# Designing a minibinder against a PRD domain-containing protein from Erysipelotrichaceae

Target sequence: MIYYINVFNIQNIVYCINEEGIMKPLLLERLDILHSAKLIDEEVIAFCNKVVNYFFEQSSEWPQENMEIFITHLAMAASRSKKGEVENSVDAAIIASLKQESVYDEAKGILDSILRLTMIEFPKPEIDLLLIHICNMCKIKKGEFK

Starting binder: NTSLKIAIRVIRGVLRDALFRAEIQGQDLSAAILKAFKSMGFSSVESVKAYLINLKDFLESSGDDDEKELEALEKALEELEEEEE

Folding the sequences together gives this model.
């Protein structure tokens, strides 16, 4: 079972880390591993690659750990959405609190922009979870948690 | 082994997606871990236990641990050990 996940060439990974900003190659590697393990299909990895490009076109200052978590979440959410899997609703009080955040409009704009990069239809609960992630990244980028 | 460490971090990412959703929705965290392994194709109790042990050891040795995450991993391991009876 562990061998099913298929680990990629380490020398290529080390080379990317040494030659470029480390965040983008690491995100692409994570997506490649998820695809090789058959957790996401070709449509999902193509979508996620576009989203990674979008984020780095907007800024070079995204929080690395949060971006890594978000990209993995996005890939899995897209896969669930394609399968028609029903996700439990997010509490309306959480969403109402989120709308009062100073970064809300920025985060919503990012979410709308990335959703336009795919024909995959995300159900409302998945959209809400994505928005929570993006809001958190925007707060950290602006230093609101520091 | 750098390849193994990268694979463990990616699988941790999938588990953290499941834990994030479970926490927001008030679901049991250890059950969310076990369900995520099943969805990843890990159906053997032995393979899931081996991976959970490796992940736990990786997190503790790297200092990159989250107490809530570790507690959920430990509970999932206990639940798997109970199934061996």
């Amino acid at each position: 079972m562990i061998y099913y996940i298929n680990v990629f060439n380490i020398q290529n990974i080390v080379y990317c880390i040494n030659e470029e900003g480390i965040m983008k190659p690491l995100l692409l590697e994570r997506l490649d591993i998820l695809h090789s393990a058959k957790l996401i299909d070709e449509e999902v990895i193509a979508f996620c690659n576009k989203v990674v490009n979008y984020f780095f076109e907007q800024s070079s200052e995204w929080p690395q750990e949060n971006m890594e978590i978000f990209i993995t979440h996005l890939a899995m959410a897209a896969s669930r959405s394609k399968k028609g899997e029903v996700e439990n609703s997010v509490d309306a009080a959480i969403i109402a609190s989120l709308k009062q955040e100073s970064v809300y409009d920025e985060a919503k704009g990012i979410l709308d922009s990335i959703l336009r990069l795919t024909m995959i239809e995300f159900p409302k609960p998945e959209i809400d979870l994505l928005l929570i992630h993006i809001c958190n990244m925007c707060k950290i980028k602006k230093g609101e948690f520091k | 082994n750098t390849s193994l460490k990268i694979a463990i971090r990616v699988i941790r990412g999938v588990l953290r997606d499941a834990l994030f959703r479970a926490e927001i929705q008030g679901q049991d965290l250890s059950a969310a871990i076990l369900k995520a392994f099943k969805s990843m194709g890990f159906s053997s109790v032995e393979s899931v236990k081996a991976y959970l042990i490796n992940l736990k050891d990786f997190l503790e040795s790297s200092g990159d641990d989250d107490e809530k995450e570790l507690e959920a991993l430990e509970k999932a391991l206990e639940e798997l050990e109970e199934e061996e009876e």

All structures and binding changes described here are computed predictions, not measurements.

## Glu23Lys

What does Glu23Lys do to the binder's predicted affinity? It lowers it. The binder's Glu23, in helix 1, has no steady contact with the target, yet with lysine the complex cannot be modelled confidently. The contacts do not explain this loss. The starting design remains the running best.

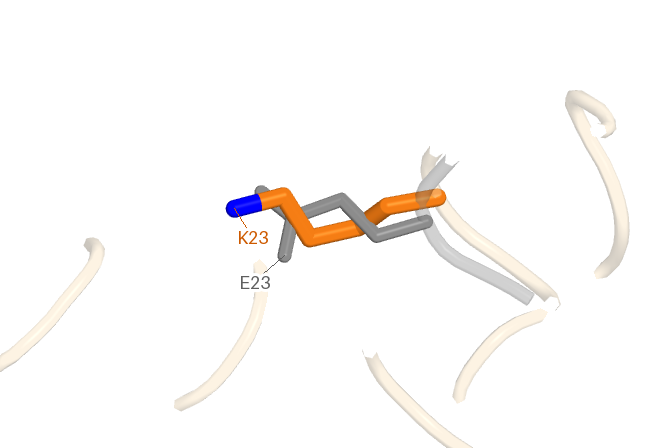
Glu23Lys, with the old side chain in gray and the new in orange; target residues, blue in these close-ups, are too distant to appear. Throughout, dashed lines are the polar contacts of just the one model drawn; the text counts only contacts that most of the models share.

## Phe20Arg and Ile24Thr

True or false: Phe20Arg with Ile24Thr weakens predicted binding? True, by a wide margin. In binder helix 1, Phe20 packs against the target's His73, Leu129, Ile132 and His133, while Ile24 meets its Val90 and Leu129. The variant has no reliable pose. Charged and polar replacements probably suit this largely nonpolar patch poorly, though either could be responsible.

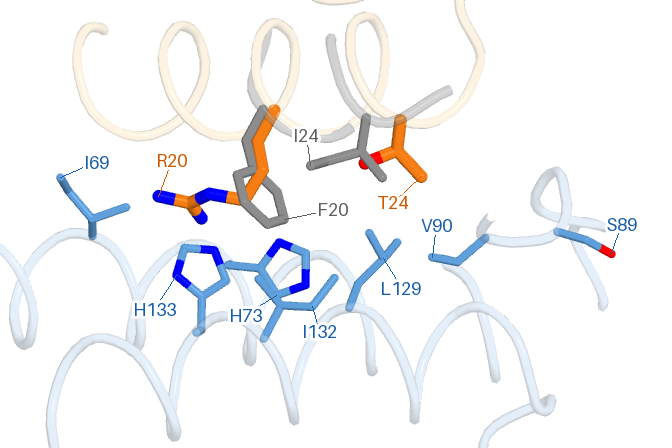
Phe20Arg and Ile24Thr, laid onto the earlier pose, near target His73, Val90, Leu129, Ile132 and His133.

## Ile24Tyr and Ser30Val

Is the modelled effect of Ile24Tyr with Ser30Val enhancing, neutral or detrimental? Detrimental. Tyrosine may be too bulky for the spot Ile24 fills against the target's Val90 and Leu129. The binder's Ser30, in helix 2, makes no lasting target contact, but valine could disturb the fold. The variant's placement is too uncertain to tell.

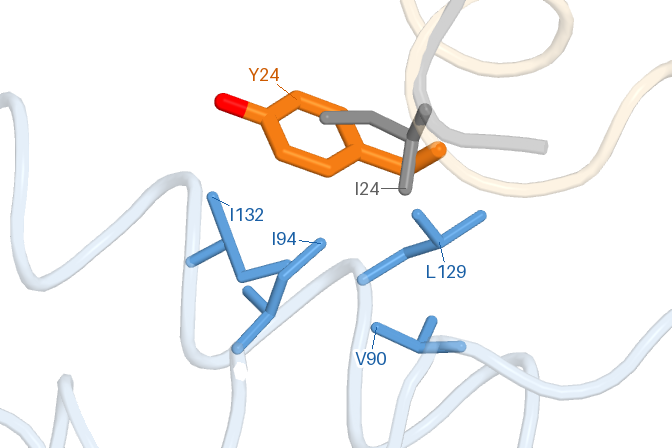
Ile24Tyr beside target Val90, Ile94, Leu129 and Ile132.

## Arg16Asn and Arg21Phe

Up, down or flat: where do Arg16Asn and Arg21Phe send predicted binding? Down. Both arginines lie in binder helix 1. Arg16 forms a salt bridge with the target's Glu65 and rests on its Ile69. Arg21 pairs with target Glu87 and lies against His73, Arg80 and Leu129. Neutral replacements cannot form salt bridges, which may be why no convincing pose emerges.

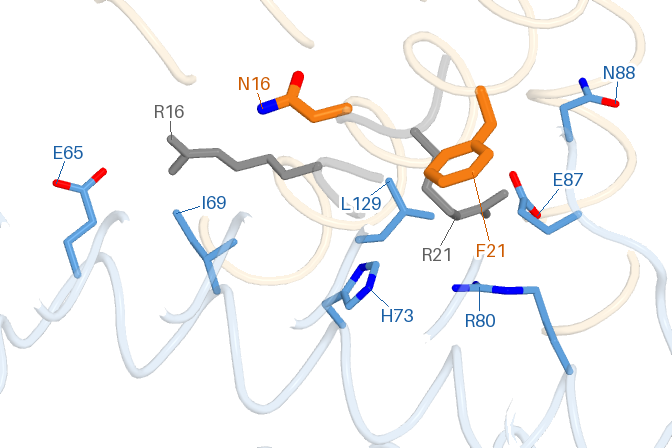
Arg16Asn and Arg21Phe, laid onto the earlier pose, near target Glu65, Ile69, His73, Arg80 and Glu87.

## Ile11Asn, Arg21His and Met40Val

Would Ile11Asn, Arg21His and Met40Val make a stronger or a weaker candidate? Much weaker, the prediction suggests, with no dependable pose. Histidine is shorter than arginine and mostly uncharged, so it is a poor partner for the target's Glu87. Valine may fall short of target Leu39, which Met40 reaches from binder helix 2. Ile11, in helix 1, has no steady target contact but may support the binder's fold.

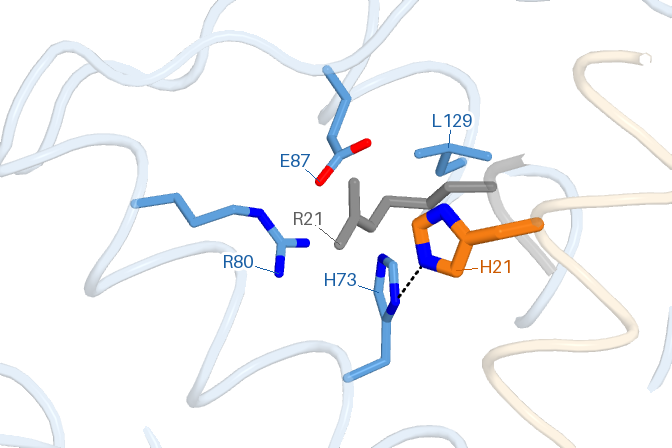
Arg21His among target His73, Arg80, Glu87 and Leu129.

## Val10Asp

Is Val10Asp a predicted gain-of-affinity substitution? No, it sharply reduces modelled affinity. Val10, in binder helix 1, nestles against the target's Arg30, Ile33 and Leu34. With aspartate, the binder has no clear placement. The cost of burying a negative charge against two hydrophobic residues probably outweighs any attraction to Arg30.

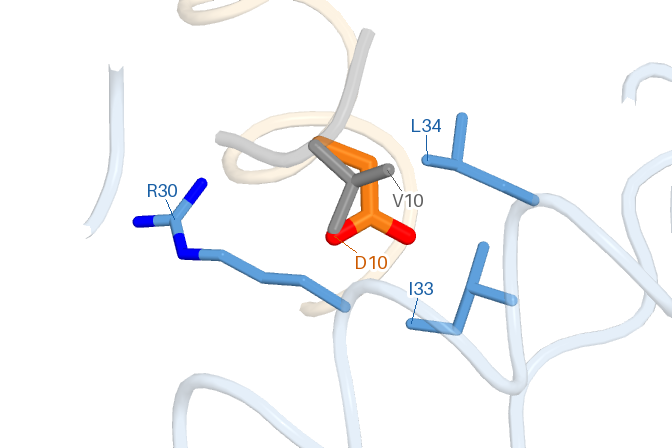
Val10Asp, laid onto the earlier pose, beside target Arg30, Ile33 and Leu34.

## Val14Thr and Arg21Trp

What do Val14Thr and Arg21Trp do to predicted affinity? They lower it greatly, and the pose becomes uncertain. Val14, in binder helix 1, touches the target's Met76, and threonine brings a hydroxyl to that nonpolar contact. Tryptophan puts a broad, neutral ring where Arg21 pairs with target Glu87. Either mismatch could account for the drop.

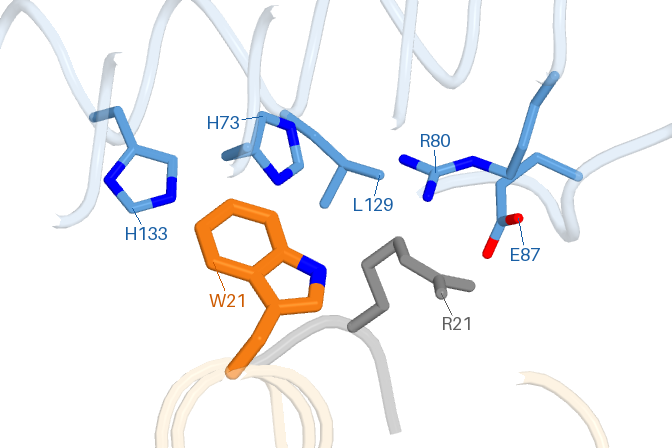
Arg21Trp, laid onto the earlier pose, near target His73, Arg80, Glu87, Leu129 and His133.

## Arg16Val and Asp17Glu

True or false: Arg16Val with Asp17Glu makes a weaker binder in the model? True, far weaker, with no trustworthy pose. Valine cannot reproduce Arg16's salt bridge to the target's Glu65. Next along helix 1, Asp17 packs against and hydrogen-bonds to target His73, and forms a salt bridge with Arg80. Glutamate keeps the charge, but its extra carbon may misalign those bonds.

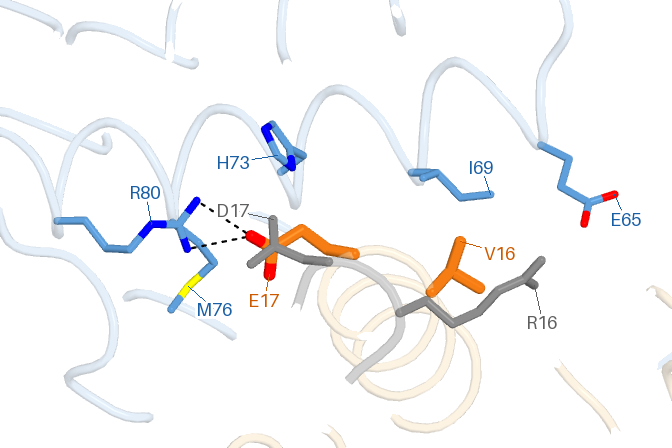
Arg16Val and Asp17Glu near target Glu65, Ile69, His73, Met76 and Arg80.

## Phe20Tyr and Ile24Val

Are Phe20Tyr and Ile24Val together predicted to be enhancing, neutral or detrimental? Strongly detrimental. Tyrosine adds only a hydroxyl to the ring lying among the target's His73, Leu129, Ile132 and His133. Valine takes just one carbon from the contact with its Val90 and Leu129. That such small changes leave no credible pose suggests a tight fit at one or both positions.

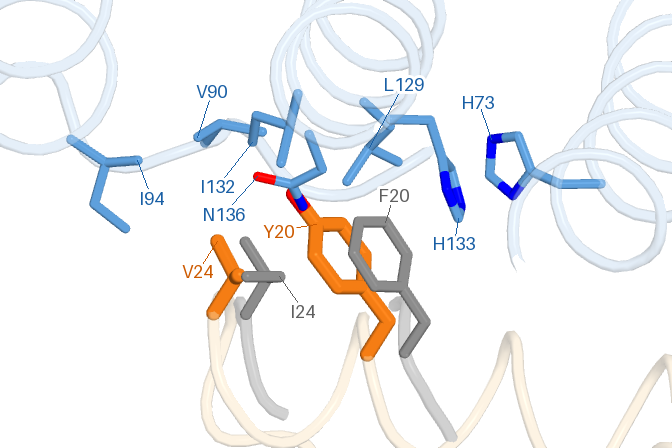
Phe20Tyr and Ile24Val, laid onto the earlier pose, near target His73, Val90, Leu129, Ile132 and His133.

## Arg21Glu and Met40Val

Does predicted binding go up, go down or stay flat with Arg21Glu and Met40Val? It goes far down, and the binder cannot be placed reliably. Glutamate would remove a like-charge pairing with the target's Arg80, but create another with its Glu87 in place of a salt bridge. Valine may also lose the reach to target Leu39, so the charge reversal cannot be singled out.

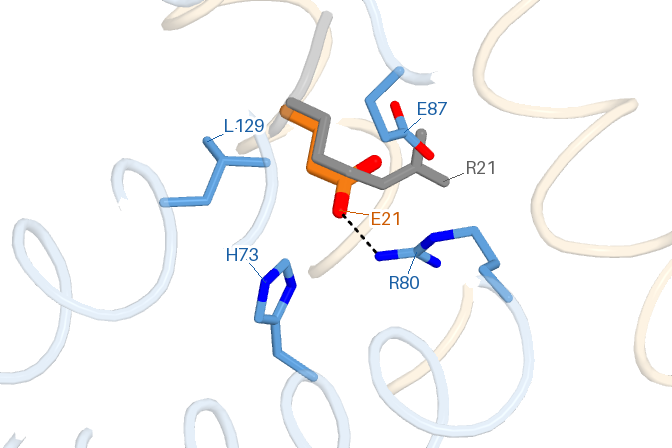
Arg21Glu among target His73, Arg80, Glu87 and Leu129.

## Gly13Lys and Val14Ala

Would Gly13Lys with Val14Ala be a stronger or a weaker candidate? Far weaker, by prediction. Gly13, in binder helix 1, only grazes the target's Thr72, and there may be no room for a long lysine. Alanine offers target Met76 less surface than Val14 does. Crowding, lost packing or both could explain why no firm pose is found.

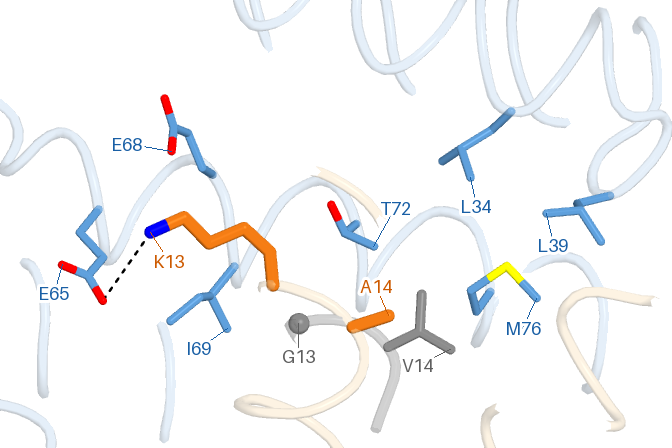
Gly13Lys and Val14Ala near target Glu68, Ile69, Thr72 and Met76.

## Ile6Ala, Asp17Glu and Asp28Glu

Do Ile6Ala, Asp17Glu and Asp28Glu bring a gain in affinity? No, predicted affinity falls and the pose is in doubt. Alanine trims Ile6, which leans on the target's Glu29 and Ile33 from early in helix 1. The binder's Asp28 lies in a loop without a regular target contact. Glutamate at 17 again may upset the bonds to target His73 and Arg80, though its share is unknown.

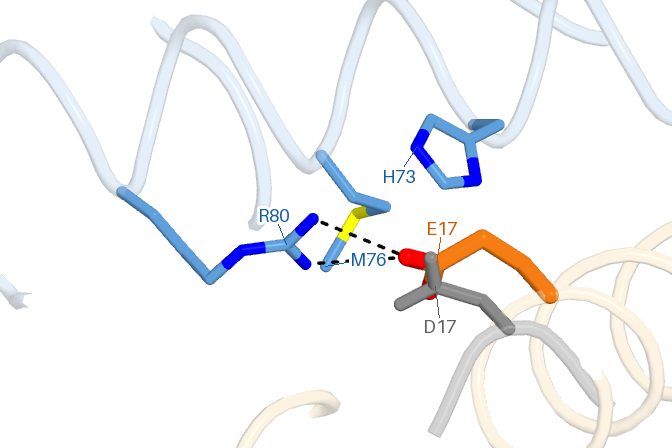
Asp17Glu beside target His73, Met76 and Arg80.

## Ile6Ser and Val10Thr

What do Ile6Ser and Val10Thr do to predicted affinity? They raise it, and both carry forward into a new running best. The pose shifts. Ser6 only brushes the target's Glu29 and Ile33, where isoleucine packs against both. Thr10 keeps valine's contacts with target Ile33 and Leu34, but not the one with Arg30.

Threonine is uncharged and shaped like valine, which may be why it is tolerated where aspartate is not. Reduced packing does not itself explain a gain. The binder may simply sit better in its new position, and neither substitution can take the credit alone.

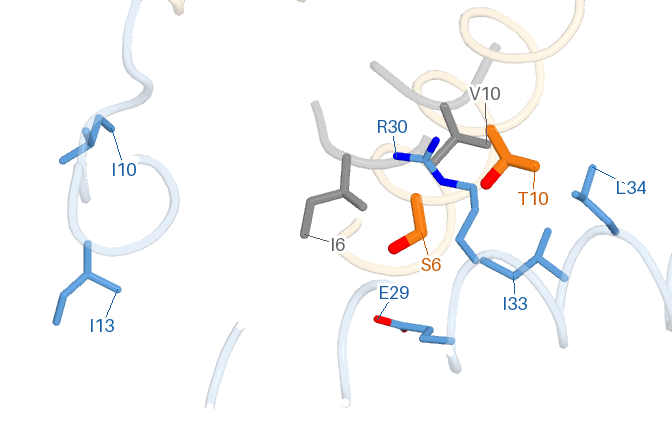
Ile6Ser and Val10Thr near target Glu29, Arg30, Ile33 and Leu34.

## Asp17Glu and Phe20Met

True or false: Asp17Glu with Phe20Met weakens predicted binding relative to the new running best? True, severely, and no confident placement remains. Methionine is hydrophobic but lacks the flat ring that Phe20 sets among the target's His73, Leu129, Ile132 and His133. Glutamate again lengthens the side chain linking target His73 and Arg80. Both positions touch His73, so the disturbances may compound.

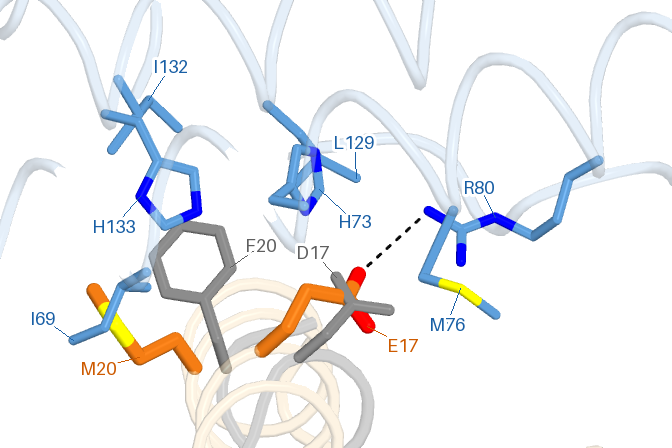
Asp17Glu and Phe20Met near target His73, Arg80, Leu129, Ile132 and His133.

## Phe20Trp, Gln25Pro and Asp65Ser

Are Phe20Trp, Gln25Pro and Asp65Ser enhancing, neutral or detrimental in the model? Highly detrimental, with the pose unresolved. Tryptophan may overfill Phe20's site. Gln25, at the end of binder helix 1, hydrogen-bonds to Glu87 and the Asn88 backbone in a target loop. Proline cannot donate such bonds and may distort the helix. The binder's Asp65, a loop residue, has no steady target contact to lose.

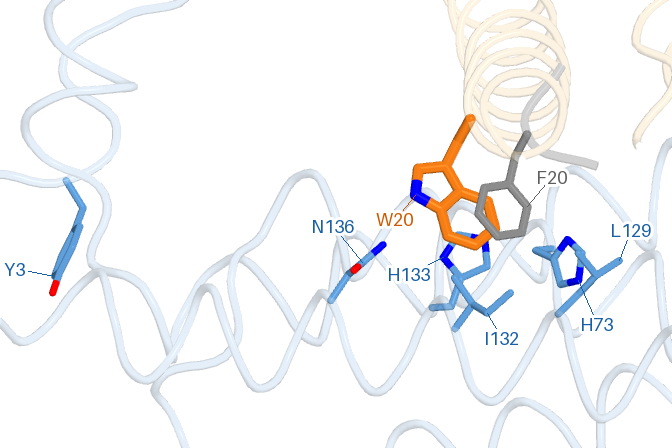
Phe20Trp near target His73, Leu129, Ile132, His133 and Asn136.

## Arg21Phe, Ile24Val and Gln25Asn

Up, down or flat: how does computed binding respond to Arg21Phe, Ile24Val and Gln25Asn? Steeply down, without a reliable pose. Phenylalanine forfeits the salt bridge to the target's Glu87. Valine shortens Ile24, which in the running best touches target Ile132 as well as Val90 and Leu129. Asparagine keeps Gln25's amide but may not reach target Glu87 and Asn88. Together they plausibly loosen this whole end of helix 1.

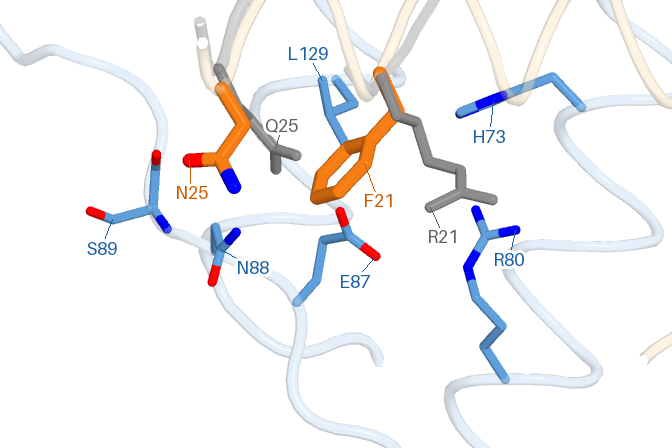
Arg21Phe and Gln25Asn, laid onto the earlier pose, near target His73, Arg80, Glu87 and Asn88.

## Thr2Pro, Ala7Ile and Ile11Phe

Would Thr2Pro, Ala7Ile and Ile11Phe make a stronger or a weaker candidate? Stronger, the model suggests, and all three join the running best. None of the old residues has a steady target contact. After a shift in pose, Pro2 in the binder's opening loop packs against target Ile33. From helix 1, Ile7 lightly touches that same residue and Phe11 rests on target Ala37. The binder's Ser6 also gains a hydrogen bond to target Glu29.

The likely benefit is fuller nonpolar coverage of this target helix, along with the new bond, but the individual contributions cannot be separated.

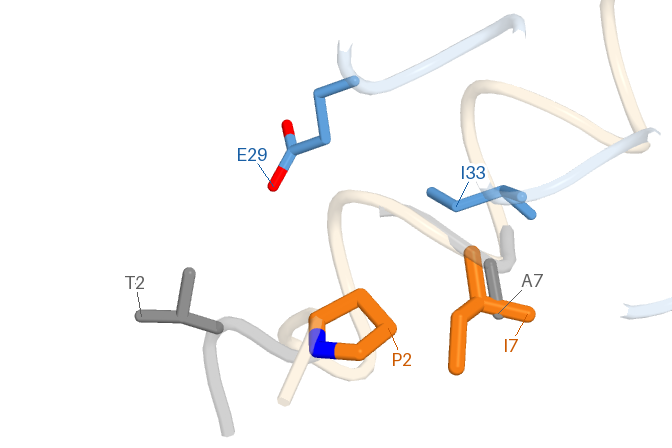
Thr2Pro and Ala7Ile, with the old binder laid onto the new pose, near target Glu29 and Ile33.

## Arg9Tyr and Gln25Pro

Is Arg9Tyr with Gln25Pro a gain-of-affinity pair? No, predicted affinity drops steeply. Arg9, in binder helix 1, forms a salt bridge with the target's Glu68 while lying near the like-charged Arg30. Tyr9 merely skims Arg30. Pro25 meets target Ile94, giving up the hydrogen bonds to Glu87 and Asn88.

The pose shifts, and other contacts go: binder Phe11 leaves target Ala37, Arg21 leaves His73, and Ile24 leaves Ile132. Losing polar anchors at two distant points may unseat the helix. Neither substitution is kept.

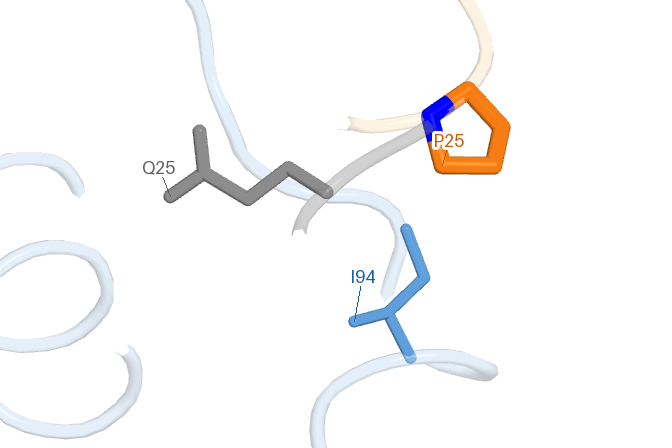
Gln25Pro, with the old binder laid onto the new pose, beside target Ile94.

## Gly26Arg

What does Gly26Arg do to predicted affinity? It raises it, and the substitution enters the running best. Position 26 lies in the binder loop just after helix 1, where neither glycine nor arginine touches the target steadily. The contacts offer no explanation, although a stiffer loop or the added charge might help indirectly.

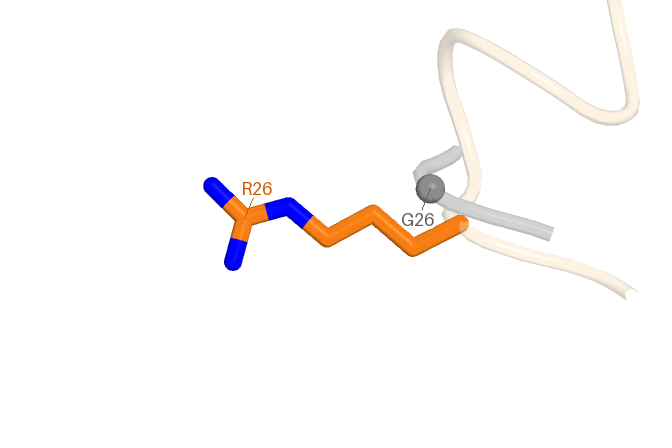
Gly26Arg, with no target residue close enough to be drawn.

## The resulting design

The best design overall carries Thr2Pro, Ile6Ser, Ala7Ile, Val10Thr, Ile11Phe and Gly26Arg. It is predicted to bind far better than the starting design, with a confidently modelled interface.

Final binder: NPSLKSIIRTFRGVLRDALFRAEIQRQDLSAAILKAFKSMGFSSVESVKAYLINLKDFLESSGDDDEKELEALEKALEELEEEEE

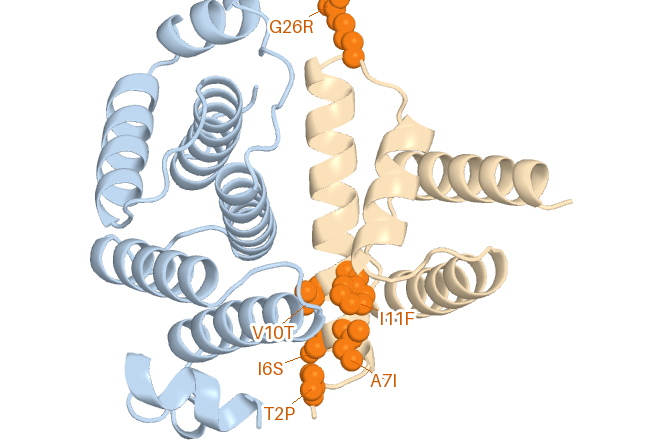
The final complex, with the target in pale blue, the binder in pale orange and the side chains that differ from the start as orange spheres.

## What this target wants from a binder

The predictions favor one long binder helix with a closely fitted nonpolar center. Phe20 sits among the target's His73, Leu129, Ile132 and His133, Ile24 covers its Val90 and Leu129, and Val14 meets its Met76. From helix 2, Met40 reaches target Leu39.

Around these, the predictions favor polar side chains of the right length and charge. Binder Arg16 pairs with target Glu65, Asp17 with His73 and Arg80, Arg21 with Glu87, and Gln25 with Glu87 and the Asn88 backbone. Every variant altering one of these central or polar residues fares worse in the model. All such variants carry several substitutions, so the evidence for each position is indirect.

The modelled gains come mostly near the binder's N-terminus, facing the target helix from Glu29 to Ala37. The favored combination has nonpolar Pro2 and Phe11 on target Ile33 and Ala37, a small hydrogen-bonding Ser6 at Glu29, and a compact, neutral Thr10 against Arg30, Ile33 and Leu34. Away from the interface, the predictions prefer Arg26 to glycine and Glu23 to lysine, for reasons the contacts do not reveal.

The clearest thing to avoid is aspartate at binder position 10. More tentatively, the predictions argue against bulk at 13, proline at 25, loss of the positive charge at 16 or 21, and even conservative swaps at 17, 20 and 24.